Design review of an antibody Fv against Hfq

The target was the RNA-binding protein Hfq from the Terrabacteria group: MARTPTNLQDAVLNQIRKGNIPVTVYLVNGVQLKGVIRAFDNFTVMLEHEGKQLMVYKHAISTVSPMRPVNYLPASANAEQRRPAPAEGPGGG

The starting Fv, numbered sequentially along each chain: VH: QVQLQQSGTELKKPGASVKISCKATGYTFTNPYFEWIKQRPGHGLEWIGEILPKFGFTNYNENFKGKATFTANTSSNTVYMQLSSLTSEDSAVYYCARTSSYGAPEYWGQGTLVTVSA VL: DIVMTQSQKFMSTSVGDRVSVTCKASQNIGSFLAWYQEKPGQSPKTLIYSASKRHSGVPDRFTGSASGTDFTLTITNVQSEDLAEYFCQQYFTQTETFGGGTKLEIK

This is the structural model for those sequences.
């Protein structure tokens, strides 16, 4: 078995990359990097930051914050996939 | 107005190689990726891979690693695909395409027919 | 790799009919599915993206829908110019994959 199933991290990174979505990458040391994800593999993310490429190791990333929403939830034909949770007791809501 | 112009038909012998060009003209694309797709009669479409010319990043379908090699000339907005060690299995129409803002191939070239015969 | 299966290789229909082309993904791909039309002698043209959104200039008689991993391209009021091969394609993973195609013949 040479390949593992696509995990959530890779799916989200790919949608951000293919969608040309700007991100802020927060590093575990507190540094923030703004740019566009251009490539990634199991260990690295290649970020275009200020017109230059920057290789960022995945283990140094705490958060990837895309500027636009990324939809990676399963689709459903002509129907809403999400249902509101049933209300319980008197809600503030 | 957006156009992808590919090089012409290629007739090759087994064992040779071929290089196909794809030049983008018209307005600047928002998504910088070029993609390559193979079409054999009766076999449908097969994604070969993609190239980001600015930084030379490539991503290949595992089935084409060692077969296809992508290069680019960013000043002429042209990408190339070389196919090595040609066999009859490589006889196909090859398309280049530009990736859309939603992430899938959107604008397609006219295709390049490659025929490999002894 | 994600396998995209179009179980019907050929379909035959008549002008004015309704036809559905199906495509099944081997795993969840969200809404990251496109449909392409390839008319004889022409390059593929995008019909549908994001599973259900029509590409610019595509007539309303083409609709895309999804249920889990089952995707459908529905053509209503089929016209003679709809003679083509139709492909689905997932772009959820870095390696994109296409269905095997469905050739639609018009009587």
């Amino acid at each position: 078995m040479a390949r593992t199933p696509t995990n959530l991290q890779d799916a989200v990174l790919n949608q951000i990359r293919k969608g040309n979505i700007p991100v802020t990458v927060y590093l575990v040391n507190g540094v923030q990097l703004k740019g566009v994800i251009r490539a990634f593999d199991n260990f690295t993310v290649m970020l275009e930051h200020e017109g230059k490429q920057l290789m960022v190791y995945k283990h140094a990333i705490s958060t990837v914050s895309p500027m636009r929403p990324v939809n990676y939830l399963p689709a459903s034909a002509n129907a809403e996939q999400r249902r509101p949770a049933p209300a319980e007791g008197p809600g503030g809501g | 107005q957006v156009q992808l112009q590919q090089s012409g038909t290629e007739l090759k012998k087994p064992g040779a190689s071929v290089k196909i060009s794809c030049k983008a003209t018209g307005y600047t694309f928002t998504n910088p990726y070029f993609e390559w797709i193979k079409q054999r009669p009766g076999h449908g479409l097969e994604w070969i891979g993609e190239i980001l010319p600015k930084f030379g990043f490539t991503n290949y379908n595992e089935n084409f690693k060692g077969k296809a090699t992508f290069t680019a000339n960013t000043s002429s907005n042209t990408v190339y695909m070389q196919l090595s060690s040609l066999t009859s299995e490589d006889s196909a129409v090859y398309y280049c395409a530009r990736t859309s803002s939603y992430g899938a191939p959107e604008y397609w070239g006219q295709g390049t027919l490659v025929t490999v015969s002894a | 790799d994600i396998v995209m299966t179009q179980s019907q290789k050929f379909m035959s229909t008549s002008v004015g009919d309704r036809v559905s082309v199906t495509c099944k993904a081997s795993q969840n791909i969200g809404s990251f599915l496109a449909w392409y039309q390839e008319k004889p002698g022409q390059s593929p043209k995008t019909l549908i993206y994001s599973a259900s959104k029509r590409h610019s200039g595509v007539p309303d008689r083409f609709t895309g829908s999804a249920s889990g991993t089952d995707f459908t391209l529905t053509i209503t009021n089929v016209q003679s110019e709809d003679l083509a091969e139709y492909f689905c394609q997932q772009y959820f993973t870095q390696t994109e994959t296409f269905g095997g195609g469905t050739k639609l013949e018009i009587k």

All structures and binding effects described here were predicted by computation, and none was measured.

Trial 1. Leucine in place of VL Gly30 and histidine in place of VL Phe32 gave a predicted gain, and both were carried forward. The glycine had only grazed Hfq loop residues 73–75, whereas leucine rested against Tyr72 and Leu73. Histidine kept the contact with Hfq Gln15 and added hydrogen bonds to it and to the Asn71 backbone. Either the added nonpolar surface or the polar ring could have helped.

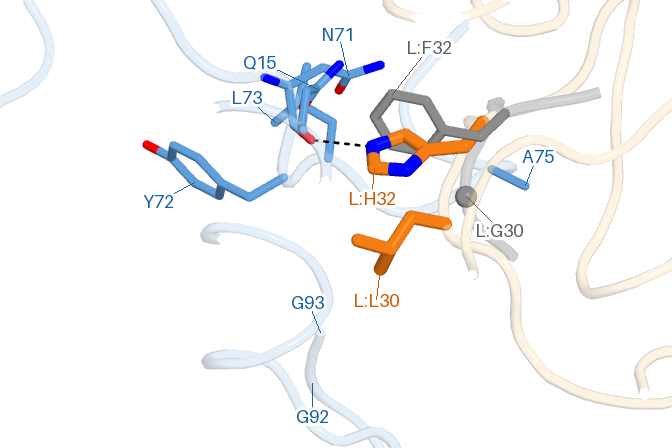
Leucine at VL 30 and histidine at VL 32 near Hfq Gln15, Asn71, Tyr72 and Leu73, with old side chains gray, new ones orange and target residues blue. Only one of the repeated predictions is pictured each time, with dashes for its possible hydrogen bonds; the text follows the consensus of the predictions, so the two can differ.

Trial 2. With histidine in place of VH Thr30 and glutamate in place of VH Tyr33, the Fv was predicted to bind far worse. The threonine's backbone had hydrogen-bonded to Hfq Asn20, while the tyrosine had bonded to Arg17 and lain against Lys18. The variant could not be placed reliably on the target, leaving its contacts unknown.

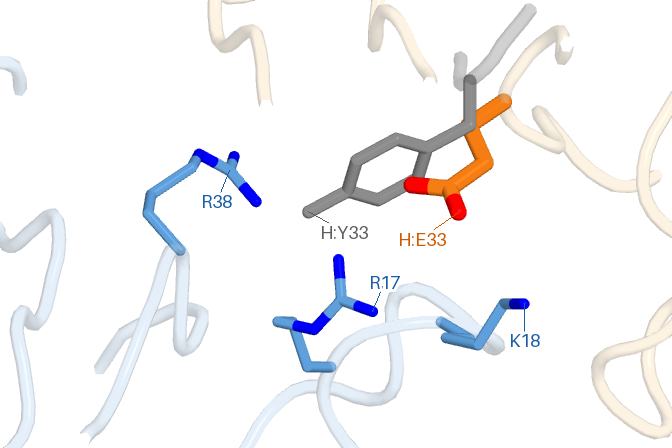
Glutamate in place of VH Tyr33, with Hfq Arg17, Lys18 and Arg38.

Trial 3. Histidine in place of VH Asn59, with leucine in place of VL Glu96, underperformed in silico. VH position 59 gave up only a marginal contact with Hfq Arg17, but the leucine could not replace the glutamate's salt bridge to Hfq Lys18. The missing charge pair was the likelier cause, although it was not tested alone.

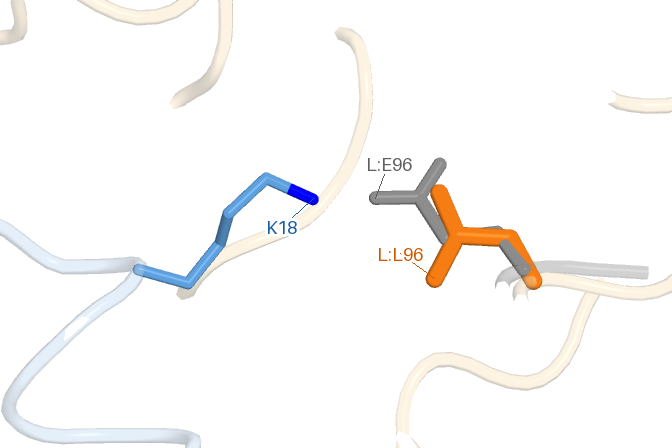
Leucine in place of VL Glu96, beside Hfq Lys18.

Trial 4. Aspartate in place of VH Asn31 made a poorer predicted binder. Asparagine had hydrogen-bonded to the backbone of Hfq Lys18 and touched Asn20; aspartate, which lacks the amide donor, only brushed Asn20 and Arg38. VH Thr30 and Pro32 also lost their hold on Hfq Asn20, suggesting that the loop loosened when aspartate had these neighbours.

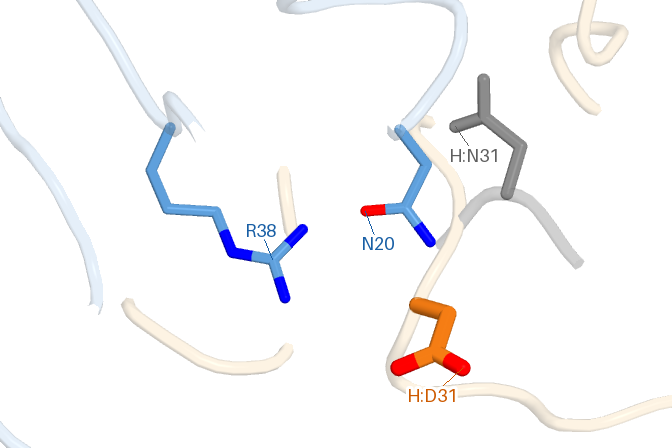
Aspartate in place of VH Asn31 near Hfq Asn20 and Arg38, with the old binder overlaid on the new pose.

Trial 5. Glutamate in place of VH Tyr33, this time alone, caused a large predicted loss. Again no dependable complex emerged, so this substitution was enough to account for trial 2. An acid might seem suited to Hfq Arg17 and Lys18, but the tyrosine's ring and hydroxyl probably mattered more, especially with VH Glu35 and Glu50 already supplying negative charge.

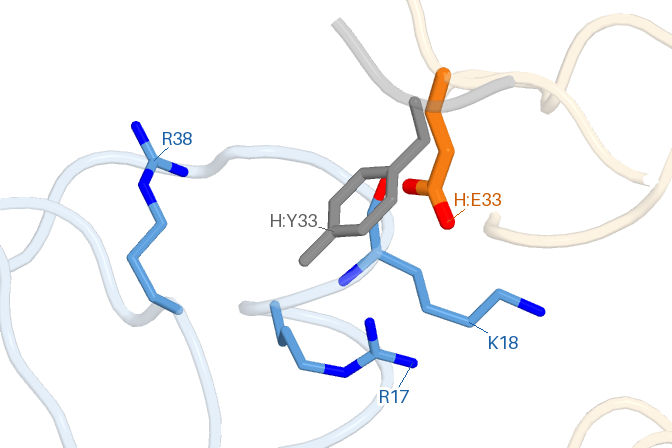
Hfq Arg17, Lys18 and Arg38 around glutamate in place of VH Tyr33.

Trial 6. Threonine in place of VL Phe92 improved the modelled interface and joined the best design so far. The ring's contacts with Hfq Thr6 and Ala11 disappeared, but the backbone hydrogen bond to Asn14 survived. New backbone bonds ran from VL Asn28 to Hfq Thr6 and from VL Tyr91 to Hfq Gln15. The smaller side chain may have let both VL loops settle against the target.

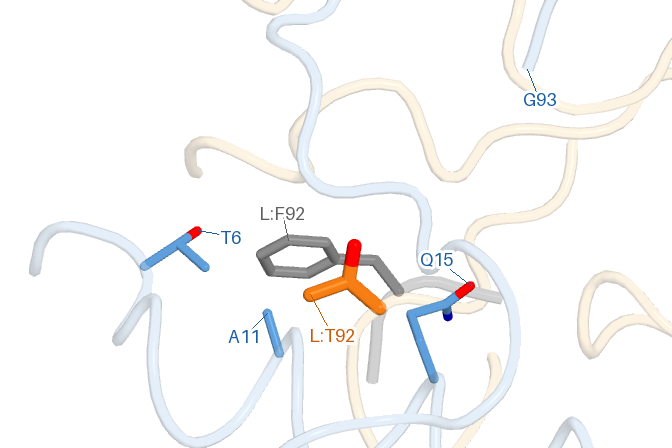
Threonine in place of VL Phe92, with Hfq Thr6, Ala11 and Gln15.

Trial 7. With glutamate in place of VH Phe57, the modelled interface deteriorated sharply. Phenylalanine had leaned on Arg38 in an Hfq strand; glutamate formed no salt bridge there and scarcely reached Ala39. VH Glu35 and Glu50 also lost their salt bridges to Hfq Lys18, so the ring probably helped seat VH as a whole.

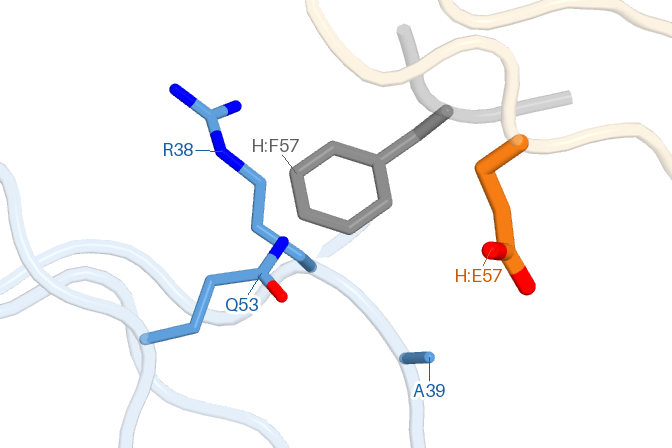
Glutamate in place of VH Phe57, near Hfq Arg38, Ala39 and Gln53.

Trial 8. Tyrosine in place of VH Asn31, lysine in place of VH Gly103 and asparagine in place of VL Ser31 together brought a predicted loss. The tyrosine forfeited the hydrogen bond to the Hfq Lys18 backbone and found no lasting partner. The lysine gained contact with Hfq Gln15, Lys18 and Gly19, but put positive charge beside a target lysine. The new VL asparagine kept most of serine's bonds, making the VH substitutions the stronger suspects.

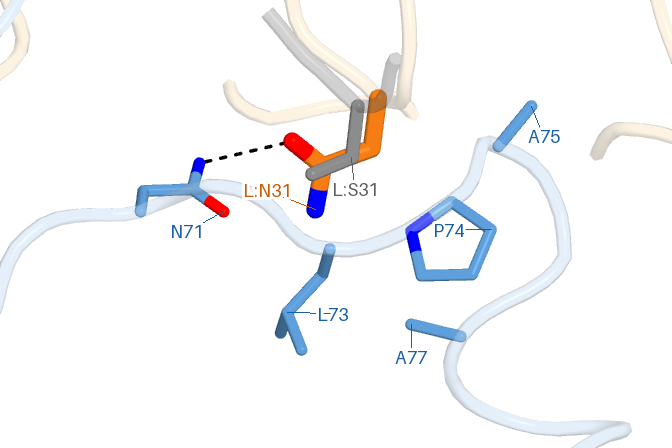
Asparagine in place of VL Ser31, with Hfq Asn71, Leu73 and Ala75.

Trial 9. Methionine in place of VH Leu52, serine in place of VH Asn59 and tryptophan in place of VL Tyr91 made a much poorer predicted binder. Methionine still lay against Hfq Arg38, and serine made no stable contact. At VL 91, packing against Hfq Gln15 vanished and the backbone bond switched to Asn14. The bulkier ring may have displaced VL, which also lost contacts with Hfq Phe40, Leu73 and Ala75, but its effect was not isolated.

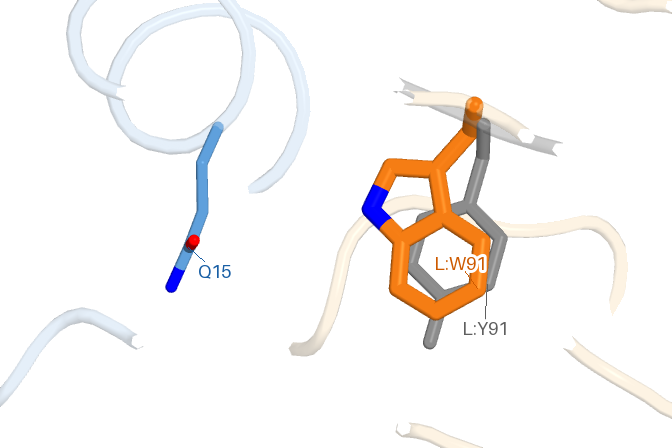
Tryptophan in place of VL Tyr91, beside Hfq Gln15.

Trial 10. Restoring phenylalanine in place of VL His32 left predicted binding essentially unchanged, and histidine stayed. Phenylalanine traded the hydrogen bond to the Hfq Asn71 backbone for broader packing that took in Ala11, Val70 and Tyr72. Either ring apparently served, hinting that VL Leu30 had driven the gain in trial 1, though the background now differed.

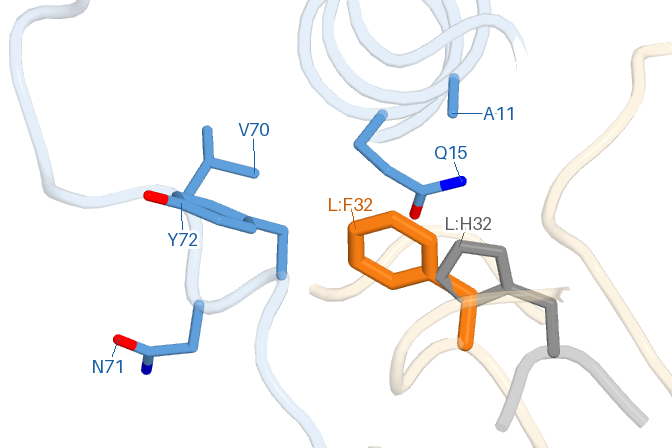
Phenylalanine in place of VL His32, among Hfq Ala11, Gln15, Val70, Asn71 and Tyr72.

Trial 11. Leucine in place of VH Pro32, glycine in place of VH Ser100 and lysine in place of VL Leu30 underperformed badly in silico. Packing was lost between VH 32 and Hfq Asn20, and between VL 30 and Hfq Tyr72, where lysine merely skimmed a nonpolar patch. The serine had made little contact to lose. VH Asn31 also released the Hfq Lys18 backbone, so both chains plausibly contributed.

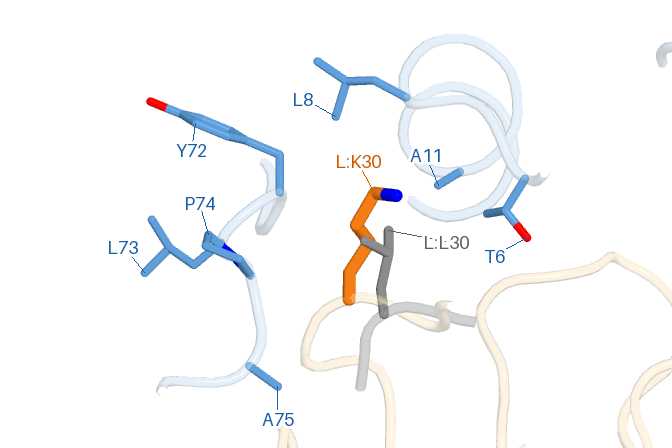
Lysine in place of VL Leu30, near Hfq Leu8, Tyr72, Leu73 and Pro74.

Trial 12. Valine in place of VH Leu52, aspartate in place of VH Phe57 and threonine in place of VH Ser100 produced a large predicted loss. The leucine and phenylalanine had both covered Hfq Arg38, while the serine had hardly met Lys18. The new binding geometry was too uncertain to interpret, although exchanging the ring for an acid echoed trial 7.

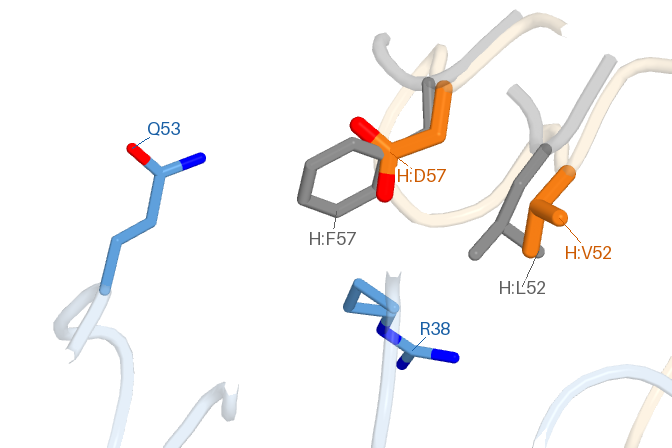
Aspartate at VH 57 and valine at VH 52, overlaid on the earlier design's pose near Hfq Arg38 and Gln53.

Trial 13. With isoleucine in place of VH Ser101, the design was predicted to bind worse. Serine had made glancing contact with Hfq Gly19 and Arg68, and isoleucine with Gly19 alone. These small differences did not explain the result.

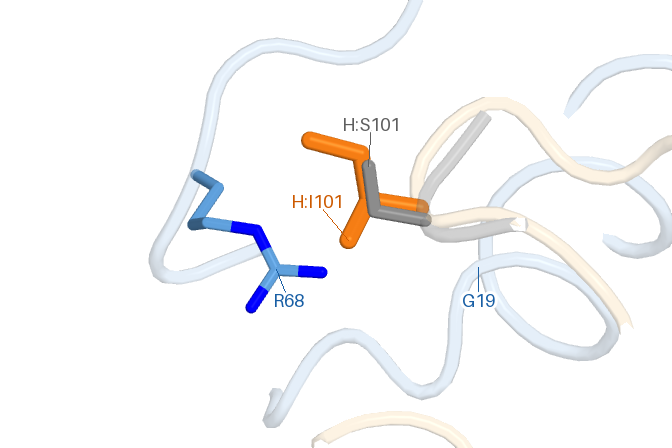
Isoleucine in place of VH Ser101, with Hfq Gly19 and Arg68.

Trial 14. Tyrosine in place of VL Ser31, valine in place of VL Thr92 and arginine in place of VL Gln94 yielded a far poorer predicted binder. The replaced residues had hydrogen-bonded to three parts of Hfq: serine to Asn71 and Leu73, threonine through its backbone to Asn14, and glutamine to the Phe40 backbone. Without a trustworthy model of the complex, the loss could not be assigned to one substitution.

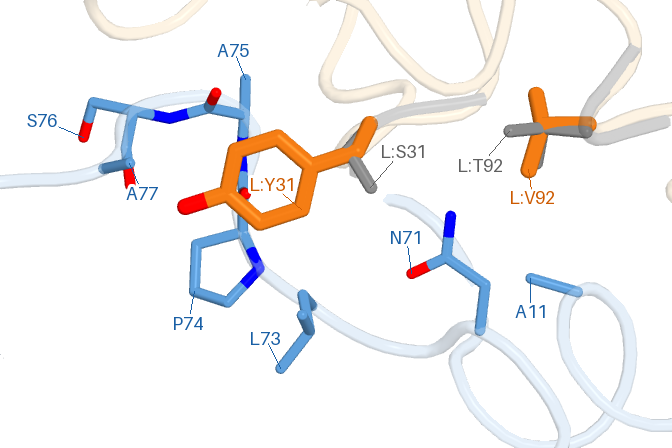
Tyrosine at VL 31 and valine at VL 92, overlaid on the earlier design's pose near Hfq Ala11, Asn71 and Leu73.

Trial 15. Threonine in place of VH Pro32 led to a predicted loss. Proline had rested on Hfq Asn20, whereas threonine held no consistent contact. The binder shifted, and VH Asn31 exchanged its hydrogen bond to the Hfq Lys18 backbone for one to Arg38. Packing from position 32 seemed to help anchor this loop.

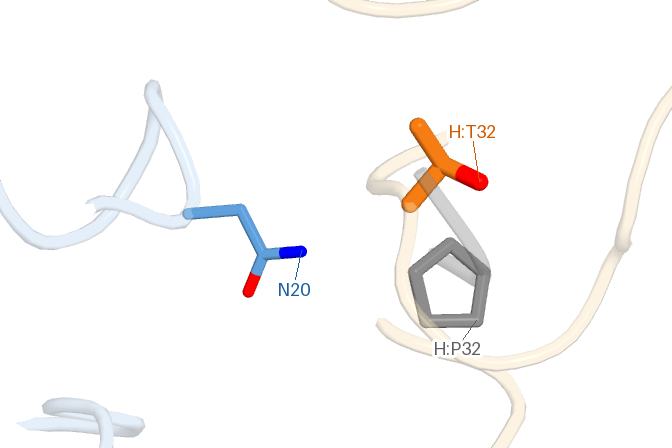
Threonine in place of VH Pro32, beside Hfq Asn20.

Trial 16. Aspartate in place of VH Asn31, tyrosine in place of VH Pro32 and aspartate in place of VH Leu52 outperformed the best design so far in silico, and all three were kept. VH Asp52 turned a packing contact with Hfq Arg38 into a salt bridge, and VH Tyr32 covered Hfq Gly19 as well as Asn20. VH Asp31 gave up the bond to Hfq Lys18 but reached Asn20 through its backbone. Since Asp31 alone had been unfavourable, the new ring, the charge pair or both probably compensated for it or changed its fit.

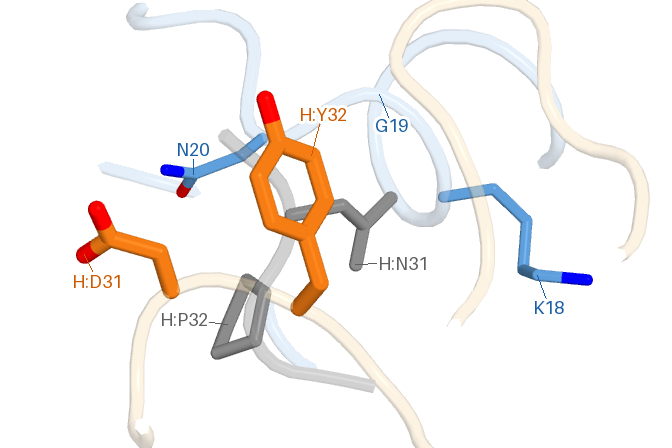
Tyrosine at VH 32 and aspartate at VH 31 near Hfq Lys18, Gly19 and Asn20, with the old binder overlaid on the new pose.

Trial 17. Isoleucine in place of VH Phe57 made the modelled interface deteriorate greatly. The ring had by now spanned Hfq Arg38, Ala39 and Met46, but isoleucine reached only Arg38. VH Thr30 and Tyr32 lost contacts, and VH Lys54 sat close to the like charge of Hfq Arg38. Hydrophobicity alone appeared insufficient here without a broad, flat ring.

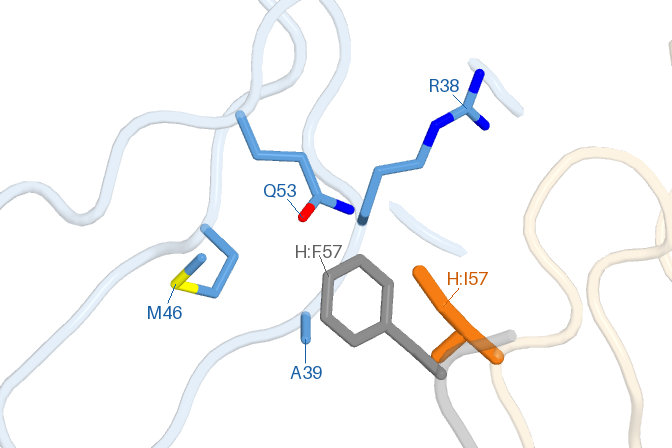
Isoleucine in place of VH Phe57, with Hfq Arg38, Ala39, Met46 and Gln53.

Trial 18. With phenylalanine in place of VL His32 and tyrosine in place of VL Thr92, the Fv was predicted to bind much worse. Tyrosine met Hfq Pro5 and Ala11 but lost the backbone bond to Asn14, phenylalanine exchanged the Hfq Asn71 bond for contact with Tyr72, and the binder moved. Given the neutral result of trial 10 and the gain in trial 6, renewed bulk at VL 92 was the likelier cause.

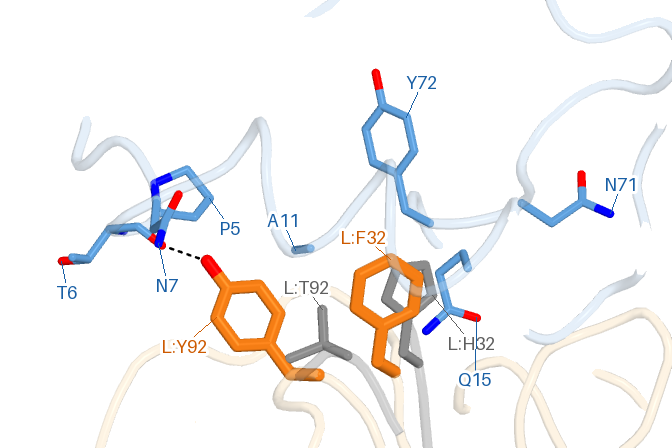
Phenylalanine at VL 32 and tyrosine at VL 92, near Hfq Pro5, Ala11, Gln15 and Tyr72.

The best design overall came from trial 16 and was predicted to bind far better than the start. It carried VH Asp31, Tyr32 and Asp52 with VL Leu30, His32 and Thr92.

Its sequence was: VH: QVQLQQSGTELKKPGASVKISCKATGYTFTDYYFEWIKQRPGHGLEWIGEIDPKFGFTNYNENFKGKATFTANTSSNTVYMQLSSLTSEDSAVYYCARTSSYGAPEYWGQGTLVTVSA VL: DIVMTQSQKFMSTSVGDRVSVTCKASQNILSHLAWYQEKPGQSPKTLIYSASKRHSGVPDRFTGSASGTDFTLTITNVQSEDLAEYFCQQYTTQTETFGGGTKLEIK

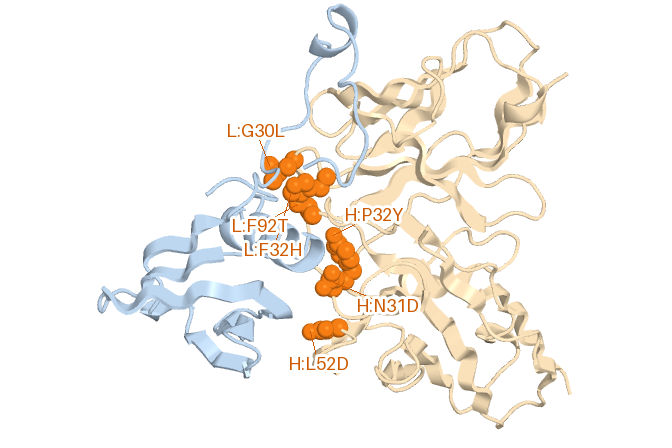
The whole final complex, with Hfq pale blue, the binder pale orange and side chains that differ from the start as orange spheres.

The predictions favoured acids placed precisely around Hfq's basic residues: VH Glu35, VH Glu50 and VL Glu96 at Hfq Lys18, VH Glu50 also at Hfq Arg17, and VH Asp52 at Hfq Arg38. VH Lys54 supplied the opposite pairing with Hfq Glu48. Aromatic rings belonged among these charges, most clearly VH Tyr33 and Phe57, with VH Phe55 against the target's strands and VH Tyr32 over Hfq Gly19 and Asn20.

In VL, the models favoured a nonpolar residue at 30 against Hfq Tyr72, histidine or phenylalanine at 32, and a small residue such as threonine at 92, which left the backbone of residues 91–93 bonded to Hfq Asn14 and Gln15. Polar VL Ser31 and Gln94 held the target's loop and strand backbone. The changes to avoid, on these predictions, were replacing VH Tyr33 or Phe57 with an acid merely because an arginine lay nearby, or giving up the ring at VH 57 for isoleucine. Combined trials argued, less firmly, against removing an acid from beside Hfq Lys18, putting charge at VL 30 and adding bulk at VL 91 or 92.